# Editing a nanobody against an archaeal EF1B exchange domain

The target was an archaeal protein containing the guanine nucleotide exchange domain of translation elongation factor EF1B (beta/delta subunit).

Target sequence: MGKAALIYAVRPDGPDVDMDKLEECIRGVPYFETLEKKPFIYGMEQIIATFILDDKDPKSDPDSVEKQLSETEGVSSIEQLALTLI

Starting nanobody, numbered sequentially along the chain: QVQLVESGGGLVQAGGSLRLSCAASGSISNNYDAGWYRQAPGKERELVAAIFVNRATQYADSVKGRFTISRDNAKNTVYLQMNSLKPEDTAVYYCNFVVLAGAGGGERDKDYWGKGTPVTVSS

Here is the predicted structure of the unmutated complex.
């Protein structure tokens, strides 16, 4: 019975993507904990987003977070960086 | 295995034009960002132009209005049309593809570089 940190890198599909709006969308994904912006490629930024999952919640599922992130407008790719018990 | 093959470089007089091509060999998705860099002797490699998954483009200030980047996803090829060339455009030009991980997670972006194509602009 425990919690896990799920960390994704979220990359925009071009430099014209509104990163503030993308951050707002990510903050609205369930289990959201925090985010930070880091350099990506060609002068773009990526968002490193952390979610806290709870194994007592059957809806607390990495695949559901991944799906919502990948379906977000302006996202070209996501990469799972970690899924770690805490 | 993906390899990038640049072509179209060479010697040209100032005011002339060249068109560089960079073709990816092998099977890649069209979910990539791509760019051209250049490096003159004794200088750091600099980004010249980039074209993104959403077709937006960016250019170094020194080439705006003279250079145009474009892409042909059917051929996995990126082009750099270089017009009104100046001696200061003399450099080795390198293409770069960043093939982006899909929405499935767990895959990583893959970064590919060409070997470079020399461009010399004489006065």
């Amino acid at each position: 019975m425990g919690k896990a940190a799920l960390i994704y890198a979220v990359r925009p599909d071009g430099p014209d993507v509104d990163m503030d709006k993308l951050e707002e969308c990510i903050r609205g994904v369930p289990y959201f904990e925090t985010l930070e912006k880091k350099p990506f490629i060609y002068g773009m930024e990526q968002i490193i987003a952390t979610f806290i999952l709870d194994d007592k919640d059957p809806k607390s599922d990495p695949d559901s977070v991944e799906k919502q992130l990948s379906e977000t407008e302006g996202v070209s790719s996501i990469e799972q960086l970690a899924l770690t018990l805490i | 295995q993906v390899q990038l093959v640049e072509s179209g470089g060479g010697l040209v007089q100032a005011g002339g034009s060249l068109r560089l091509s960079c073709a990816a060999s092998g099977s890649i998705s069209n979910n990539y960002d791509a760019g051209w860099y250049r490096q003159a002797p004794g200088k750091e490699r600099e980004l010249v132009a980039a074209i993104f998954v959403n077709r937006a483009t960016q250019y170094a200030d020194s080439v705006k209005g003279r250079f145009t980047i474009s892409r042909d996803n059917a051929k996995n090829t990126v082009y750099l049309q270089m017009n009104s060339l100046k001696p200061e455009d003399t450099a080795v030009y390198y293409c770069n593809f960043v093939v982006l991980a899909g929405a499935g997670g767990g895959e990583r972006d893959k970064d590919y570089w060409g070997k470079g194509t020399p461009v010399t602009v004489s006065s």

All structures and binding outcomes below were computed, not measured.

## 1. D33Q/F52L

Binder D33 (CDR1) lay against target I41 and Y42, while F52 (CDR2) covered target G14, P15, Y42 and M44. The predicted verdict on D33Q/F52L was an impaired binder relative to the starting baseline. The mutant could not be placed reliably on the target, and the effects of the two edits could not be separated.

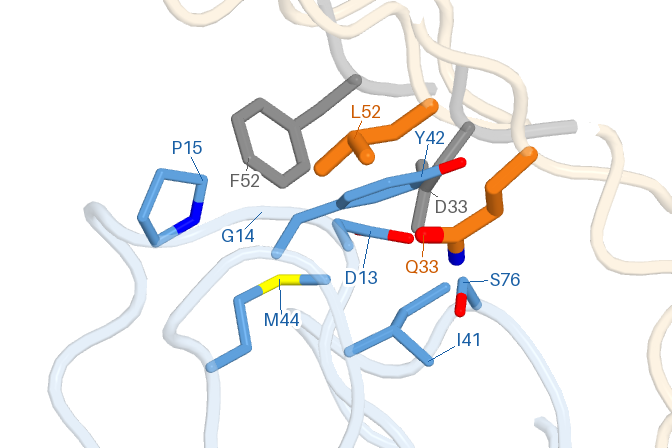
D33Q/F52L near target P15, I41, Y42 and M44, with old side chains gray, new ones orange and target residues blue. The close-ups each come from a single predicted structure, whose polar contacts are dashed; the description keeps to bonds found in a majority of the models.

## 2. A56P/V98I

Binder A56 (CDR2) touched target P15, and V98 (CDR3) touched target I41. The computed binding call for A56P/V98I was a large loss. No dependable pose emerged. Proline may have strained CDR2, or the larger isoleucine may have crowded I41.

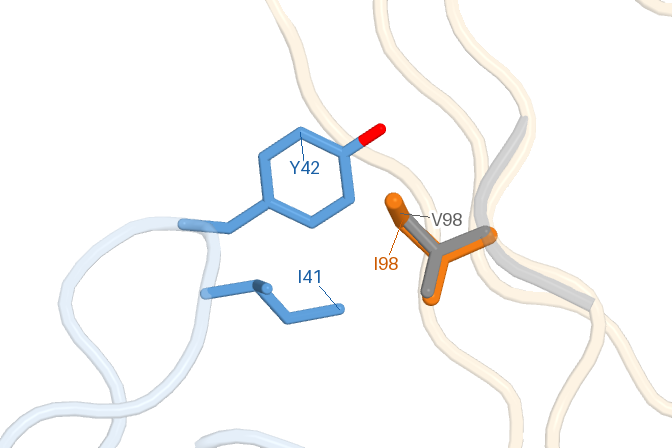
V98I beside target I41 and Y42, with the mutant overlaid on the baseline pose.

## 3. F52L

This edit replaced only the binder ring that spanned target G14, P15, Y42 and M44. With F52L in place, the binder was predicted to underperform the baseline. Its pose was again uncertain. Leucine is hydrophobic but lacks the broad, flat face that probably suited the target's proline and tyrosine rings. This edit could account for the result of mutant 1.

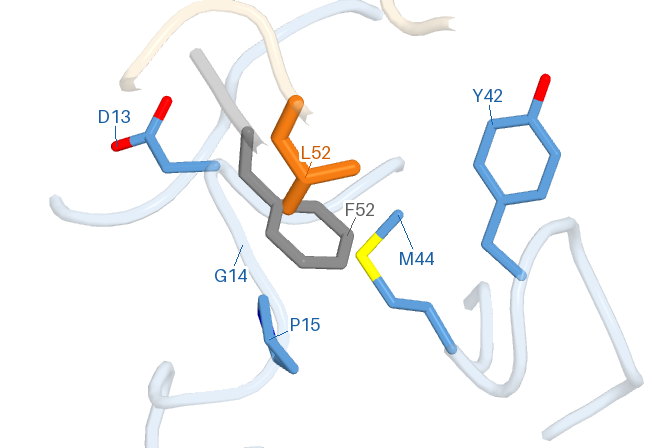
F52L among target G14, P15, Y42 and M44.

## 4. A56S/G102K

Binder A56 rested on target P15, and G102 (CDR3) grazed target I78. The predicted verdict on A56S/G102K was an improved binder, and it became the baseline. S56 lay loosely beside target G14, P15 and D16, and K102 found no stable partner. Binder G104 gained a backbone hydrogen bond to target E66. A small shift in CDR3 may have helped, though neither edit was tested alone.

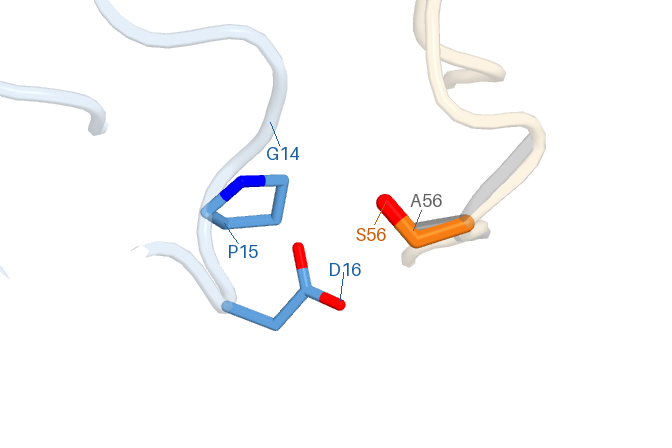
A56S beside target G14, P15 and D16.

## 5. F52Y/N54Y/A101T

Binder F52 covered the target patch around P15 and Y42, N54 (CDR2) hydrogen-bonded to target D13 and D16, and A101 (CDR3) brushed target S76, S77 and I78. The modelled binding call for F52Y/N54Y/A101T was a large loss. No trustworthy pose was found. Two tyrosines may have overfilled the space between CDR2 and the target.

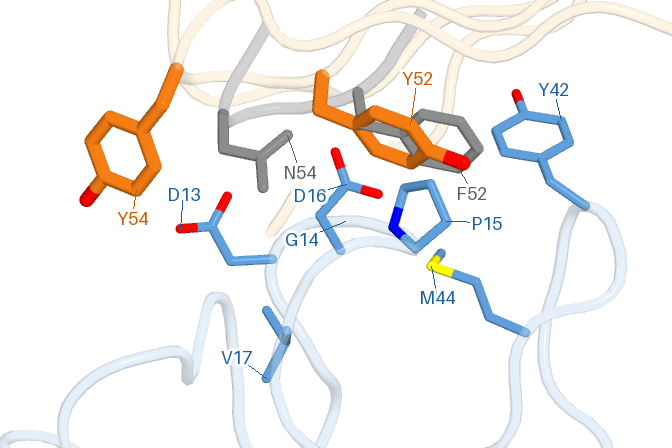
F52Y/N54Y near target D13, P15, D16, Y42 and M44.

## 6. D33P/R55G/Q58N

Binder D33 contacted target I41 and Y42. In CDR2, R55 had no lasting contact and Q58 touched target P15. With D33P/R55G/Q58N in place, the binder was predicted to far outperform the baseline, and all three edits were carried forward.

P33 kept the contacts with I41 and Y42, G55 stayed free of the target, and N58 hydrogen-bonded to the Y42 backbone. Binder L100 also reached target F40. Removing a charge from a hydrophobic contact, easing the CDR2 turn with glycine and adding the hydrogen bond were all plausible contributors.

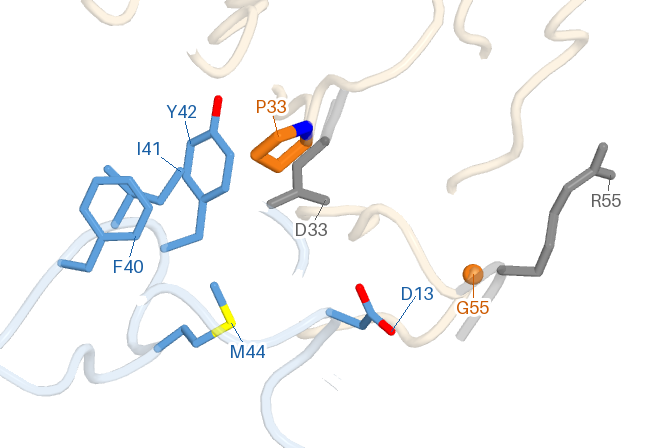
D33P/R55G with target D13, F40, I41, Y42 and M44.

## 7. A103G

Binder A103 (CDR3) sat against target E66 and I78. The predicted verdict on A103G was an improved binder, which became the new baseline. G103 formed a backbone-to-backbone hydrogen bond with I78, while binder A101 gained a backbone hydrogen bond to target S77 and a contact with target E79. Losing the methyl group probably let CDR3 settle closer to this strand.

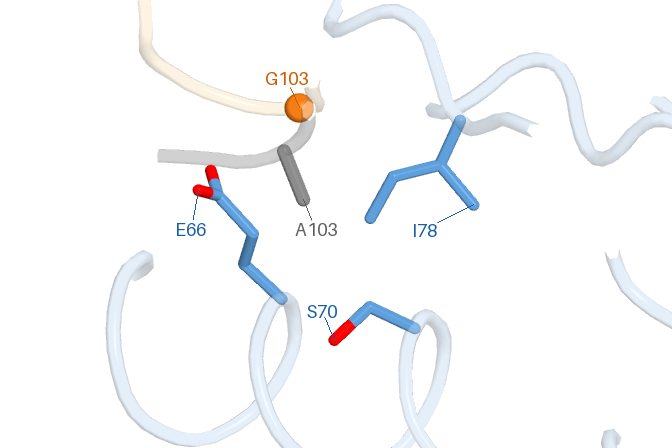
A103G near target E66, S70 and I78.

## 8. N54K/G103V

Binder N54 hydrogen-bonded to target D16 and the D13 backbone, and G103 paired with the backbone of target I78. The computed binding call for N54K/G103V was a large loss. K54 formed a salt bridge with D13, and V103 touched target E66, S70 and I78. However, the original hydrogen bonds at both positions vanished, as did those from binder V53 to D13 and A101 to target S77. The new side-chain contacts apparently could not replace close backbone pairing.

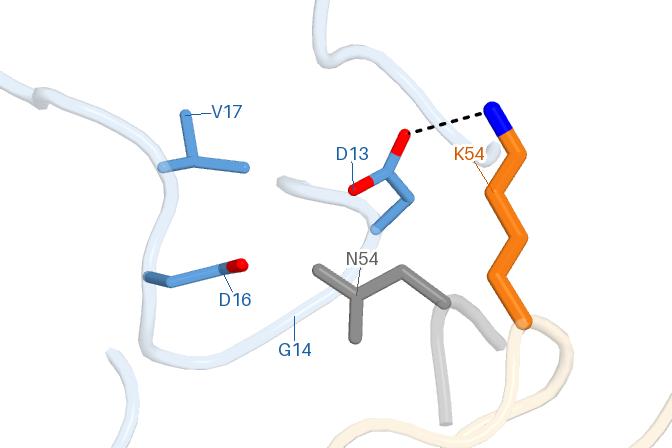
N54K near target D13, G14, D16 and V17.

## 9. N96D/F97Y/L100I

In binder CDR3, N96 hydrogen-bonded to target Y42, F97 skimmed the same residue, and L100 lay against target F40 and S77. With N96D/F97Y/L100I in place, the binder was predicted to fall far below the baseline.

D96 still bonded to Y42 but lost its backbone hydrogen bond, Y97 had no steady partner, and I100 kept the leucine's contacts. Binder A101 and G103 lost their bonds to target S77 and I78. A charge beside Y42, or branching close to the backbone at position 100, may have displaced the loop.

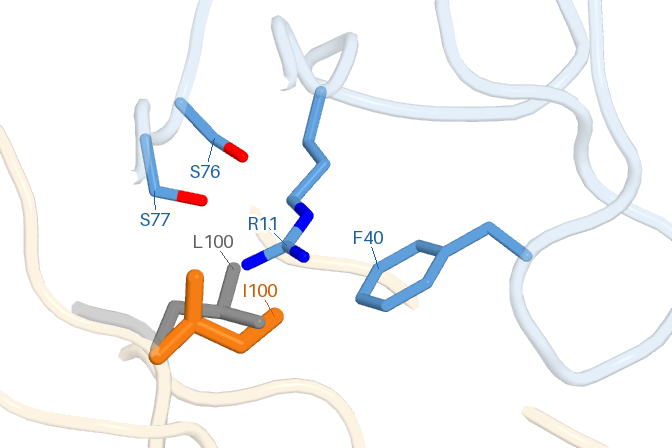
L100I near target R11, F40, S76 and S77.

## 10. N54Y/V98R/L100V

Binder N54 engaged target D13 and D16, V98 touched target I41, and L100 reached target F40 and S77. The predicted verdict on N54Y/V98R/L100V was a severely impaired binder.

Y54 lost hold of the target, and V100 touched only target S76. R98 contacted target F40, I41 and Y42 but brought its positive charge near target R11. Binder Y37 and D109 gained hydrogen bonds, while G35 and V53 lost theirs. Charge repulsion and a loosened CDR2 probably outweighed the additions.

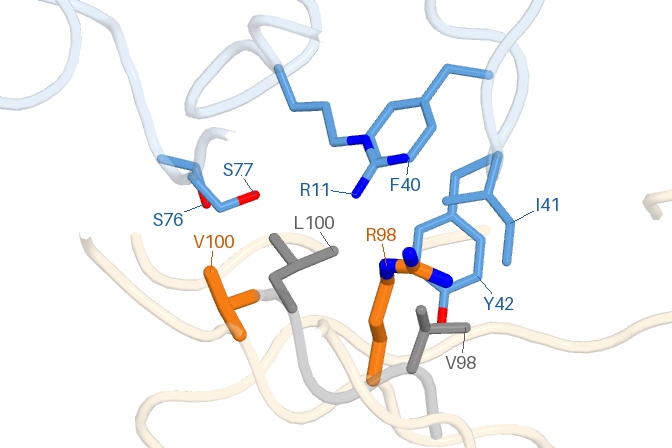
V98R/L100V near target R11, F40, I41, Y42, S76 and S77.

## 11. G35H/A50P/F52A

Binder G35 (CDR1) made a backbone hydrogen bond to target Y42, which A50 (CDR2) and F52 also contacted. The modelled binding call for G35H/A50P/F52A was a large loss. The binding geometry was unresolved, plausibly because every edit reshaped the pocket around Y42.

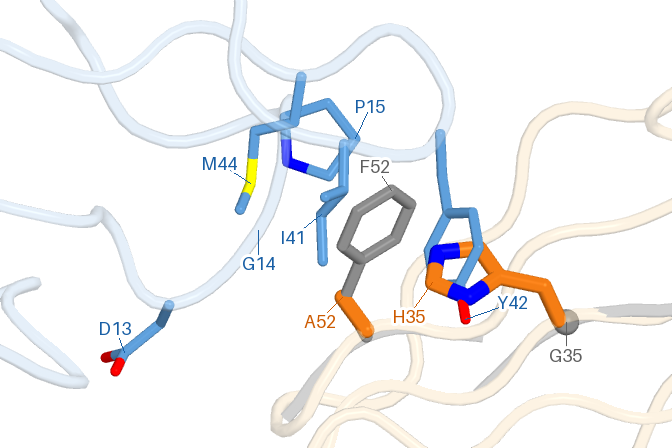
G35H/F52A near target P15, I41, Y42 and M44, with the mutant overlaid on the baseline pose.

## 12. P33V/G35I/F52W

Binder P33, G35 and F52 all bordered target Y42, and P33 also touched target I41. With P33V/G35I/F52W in place, the binder was predicted to underperform the baseline by a wide margin. It adopted no convincing pose. The added bulk may have left too little room for Y42.

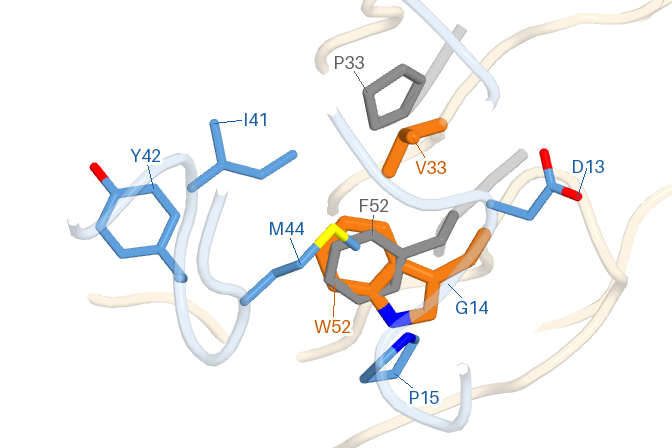
P33V/F52W near target P15, I41, Y42 and M44.

## 13. G105T

Binder G105 (CDR3) made only glancing contact with target E66 and Q80. The predicted verdict on G105T was a roughly equivalent binder, and the edit was not kept. T105 hydrogen-bonded to Q80, but binder G104 lost its bond to E66, so the changes may have cancelled.

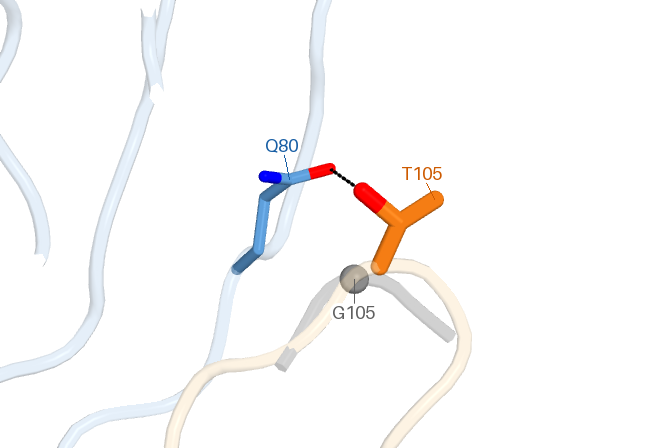
G105T beside target Q80.

## 14. N30D

Binder N30 (CDR1) had no persistent contact with the target. The computed binding call for N30D was essentially no change, and the baseline was retained. D30 also lacked a partner, so its charge probably lay too far away to matter.

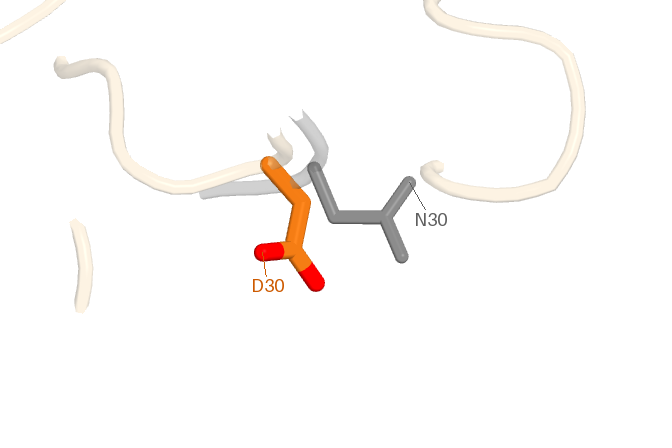
N30D, with no target residue near enough to be drawn.

## 15. G35V/V98N/G103K

The backbones of binder G35 and G103 bonded to target Y42 and I78, respectively, and V98 touched target I41. With G35V/V98N/G103K in place, the binder was predicted to trail the baseline by far.

V35 touched Y42 without the hydrogen bond, N98 contacted I41 and Y42, and K103 only grazed target E66 and I78. Binder Y37, A50 and N58 all lost Y42, although K102 gained a bond to the target V75 backbone. Side chains at the former glycines probably obstructed close approach.

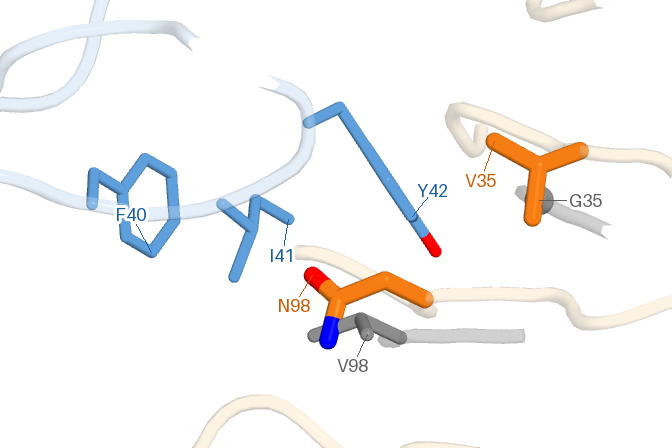
G35V/V98N near target F40, I41 and Y42.

## 16. N54S/S56R

Binder N54 bonded to target D13 and D16, and S56 by now also hydrogen-bonded to D16. The predicted verdict on N54S/S56R was an impaired binder. S54 held D13 but not D16, which instead formed a salt bridge with R56. Binder N58 lost its bond to target Y42. An exposed salt bridge may have been worth less than the hydrogen bonds it replaced.

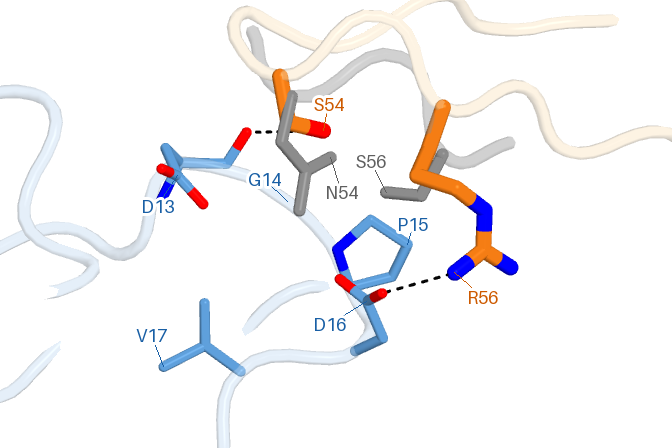
N54S/S56R near target D13, P15 and D16.

## 17. V53S/N54H/S56V

Binder V53 (CDR2) paired with the target D13 backbone and touched target S76, N54 bonded to D13 and D16, and S56 bonded to D16. The modelled binding call for V53S/N54H/S56V was a large loss.

H54 kept a bond to D16 and V56 rested on target P15, but the backbone pairing with D13 disappeared. Binder G103 also lost its bond to target I78, suggesting that the disturbance spread from CDR2 to CDR3.

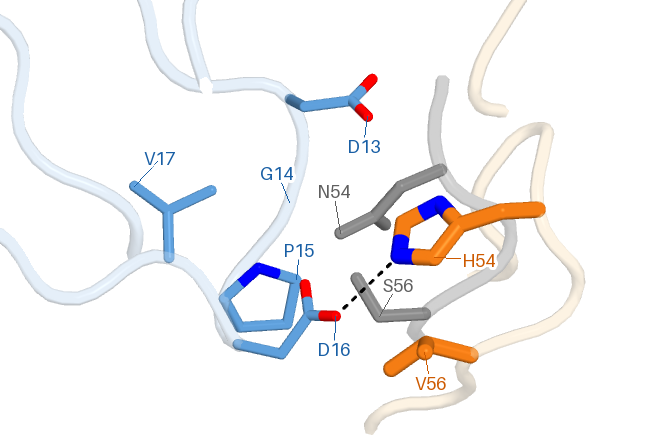
N54H/S56V near target D13, P15 and D16.

## 18. What the predictions favored

The best design was mutant 7, carrying D33P/R55G/A56S/Q58N/G102K/A103G. It was predicted to bind far better than the starting nanobody, with a confidently modelled interface.

Final sequence: QVQLVESGGGLVQAGGSLRLSCAASGSISNNYPAGWYRQAPGKERELVAAIFVNGSTNYADSVKGRFTISRDNAKNTVYLQMNSLKPEDTAVYYCNFVVLAKGGGGERDKDYWGKGTPVTVSS

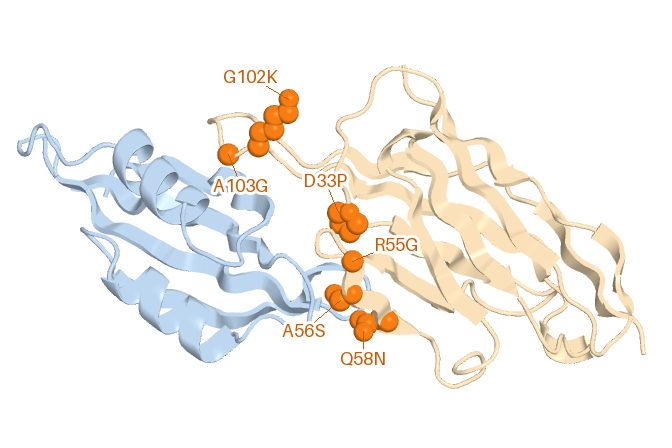
The final complex, with the target pale blue, the binder pale orange and side chains that differ from the start as orange spheres.

The predictions favored a snug pocket for target Y42. Binder P33, framework Y37 and L47, A50 and F52 lined it, while G35, N58 and N96 supplied hydrogen bonds. Phenylalanine at position 52 was preferred to leucine, and every mutant that gave position 35 a side chain fared far worse. Nearby, hydrophobic binder V98 and L100 covered target I41 and F40.

The acidic target loop from D13 to D16 appeared best served by backbone pairing with binder V53 and N54, plus the small, neutral, polar side chains of N54 and S56. Along the target strand at S77 and I78, the models favored close backbone contact from binder A101 and a glycine at 103. Binder G104 bonded to target E66, and R108 and D109 formed salt bridges with target E79 and R11, respectively.

The predictions argued against crowding Y42, placing positive charge near target R11, and trading backbone hydrogen bonds for larger side chains or new salt bridges. Most of these warnings rested on combined edits, so the contribution of each position remained an inference.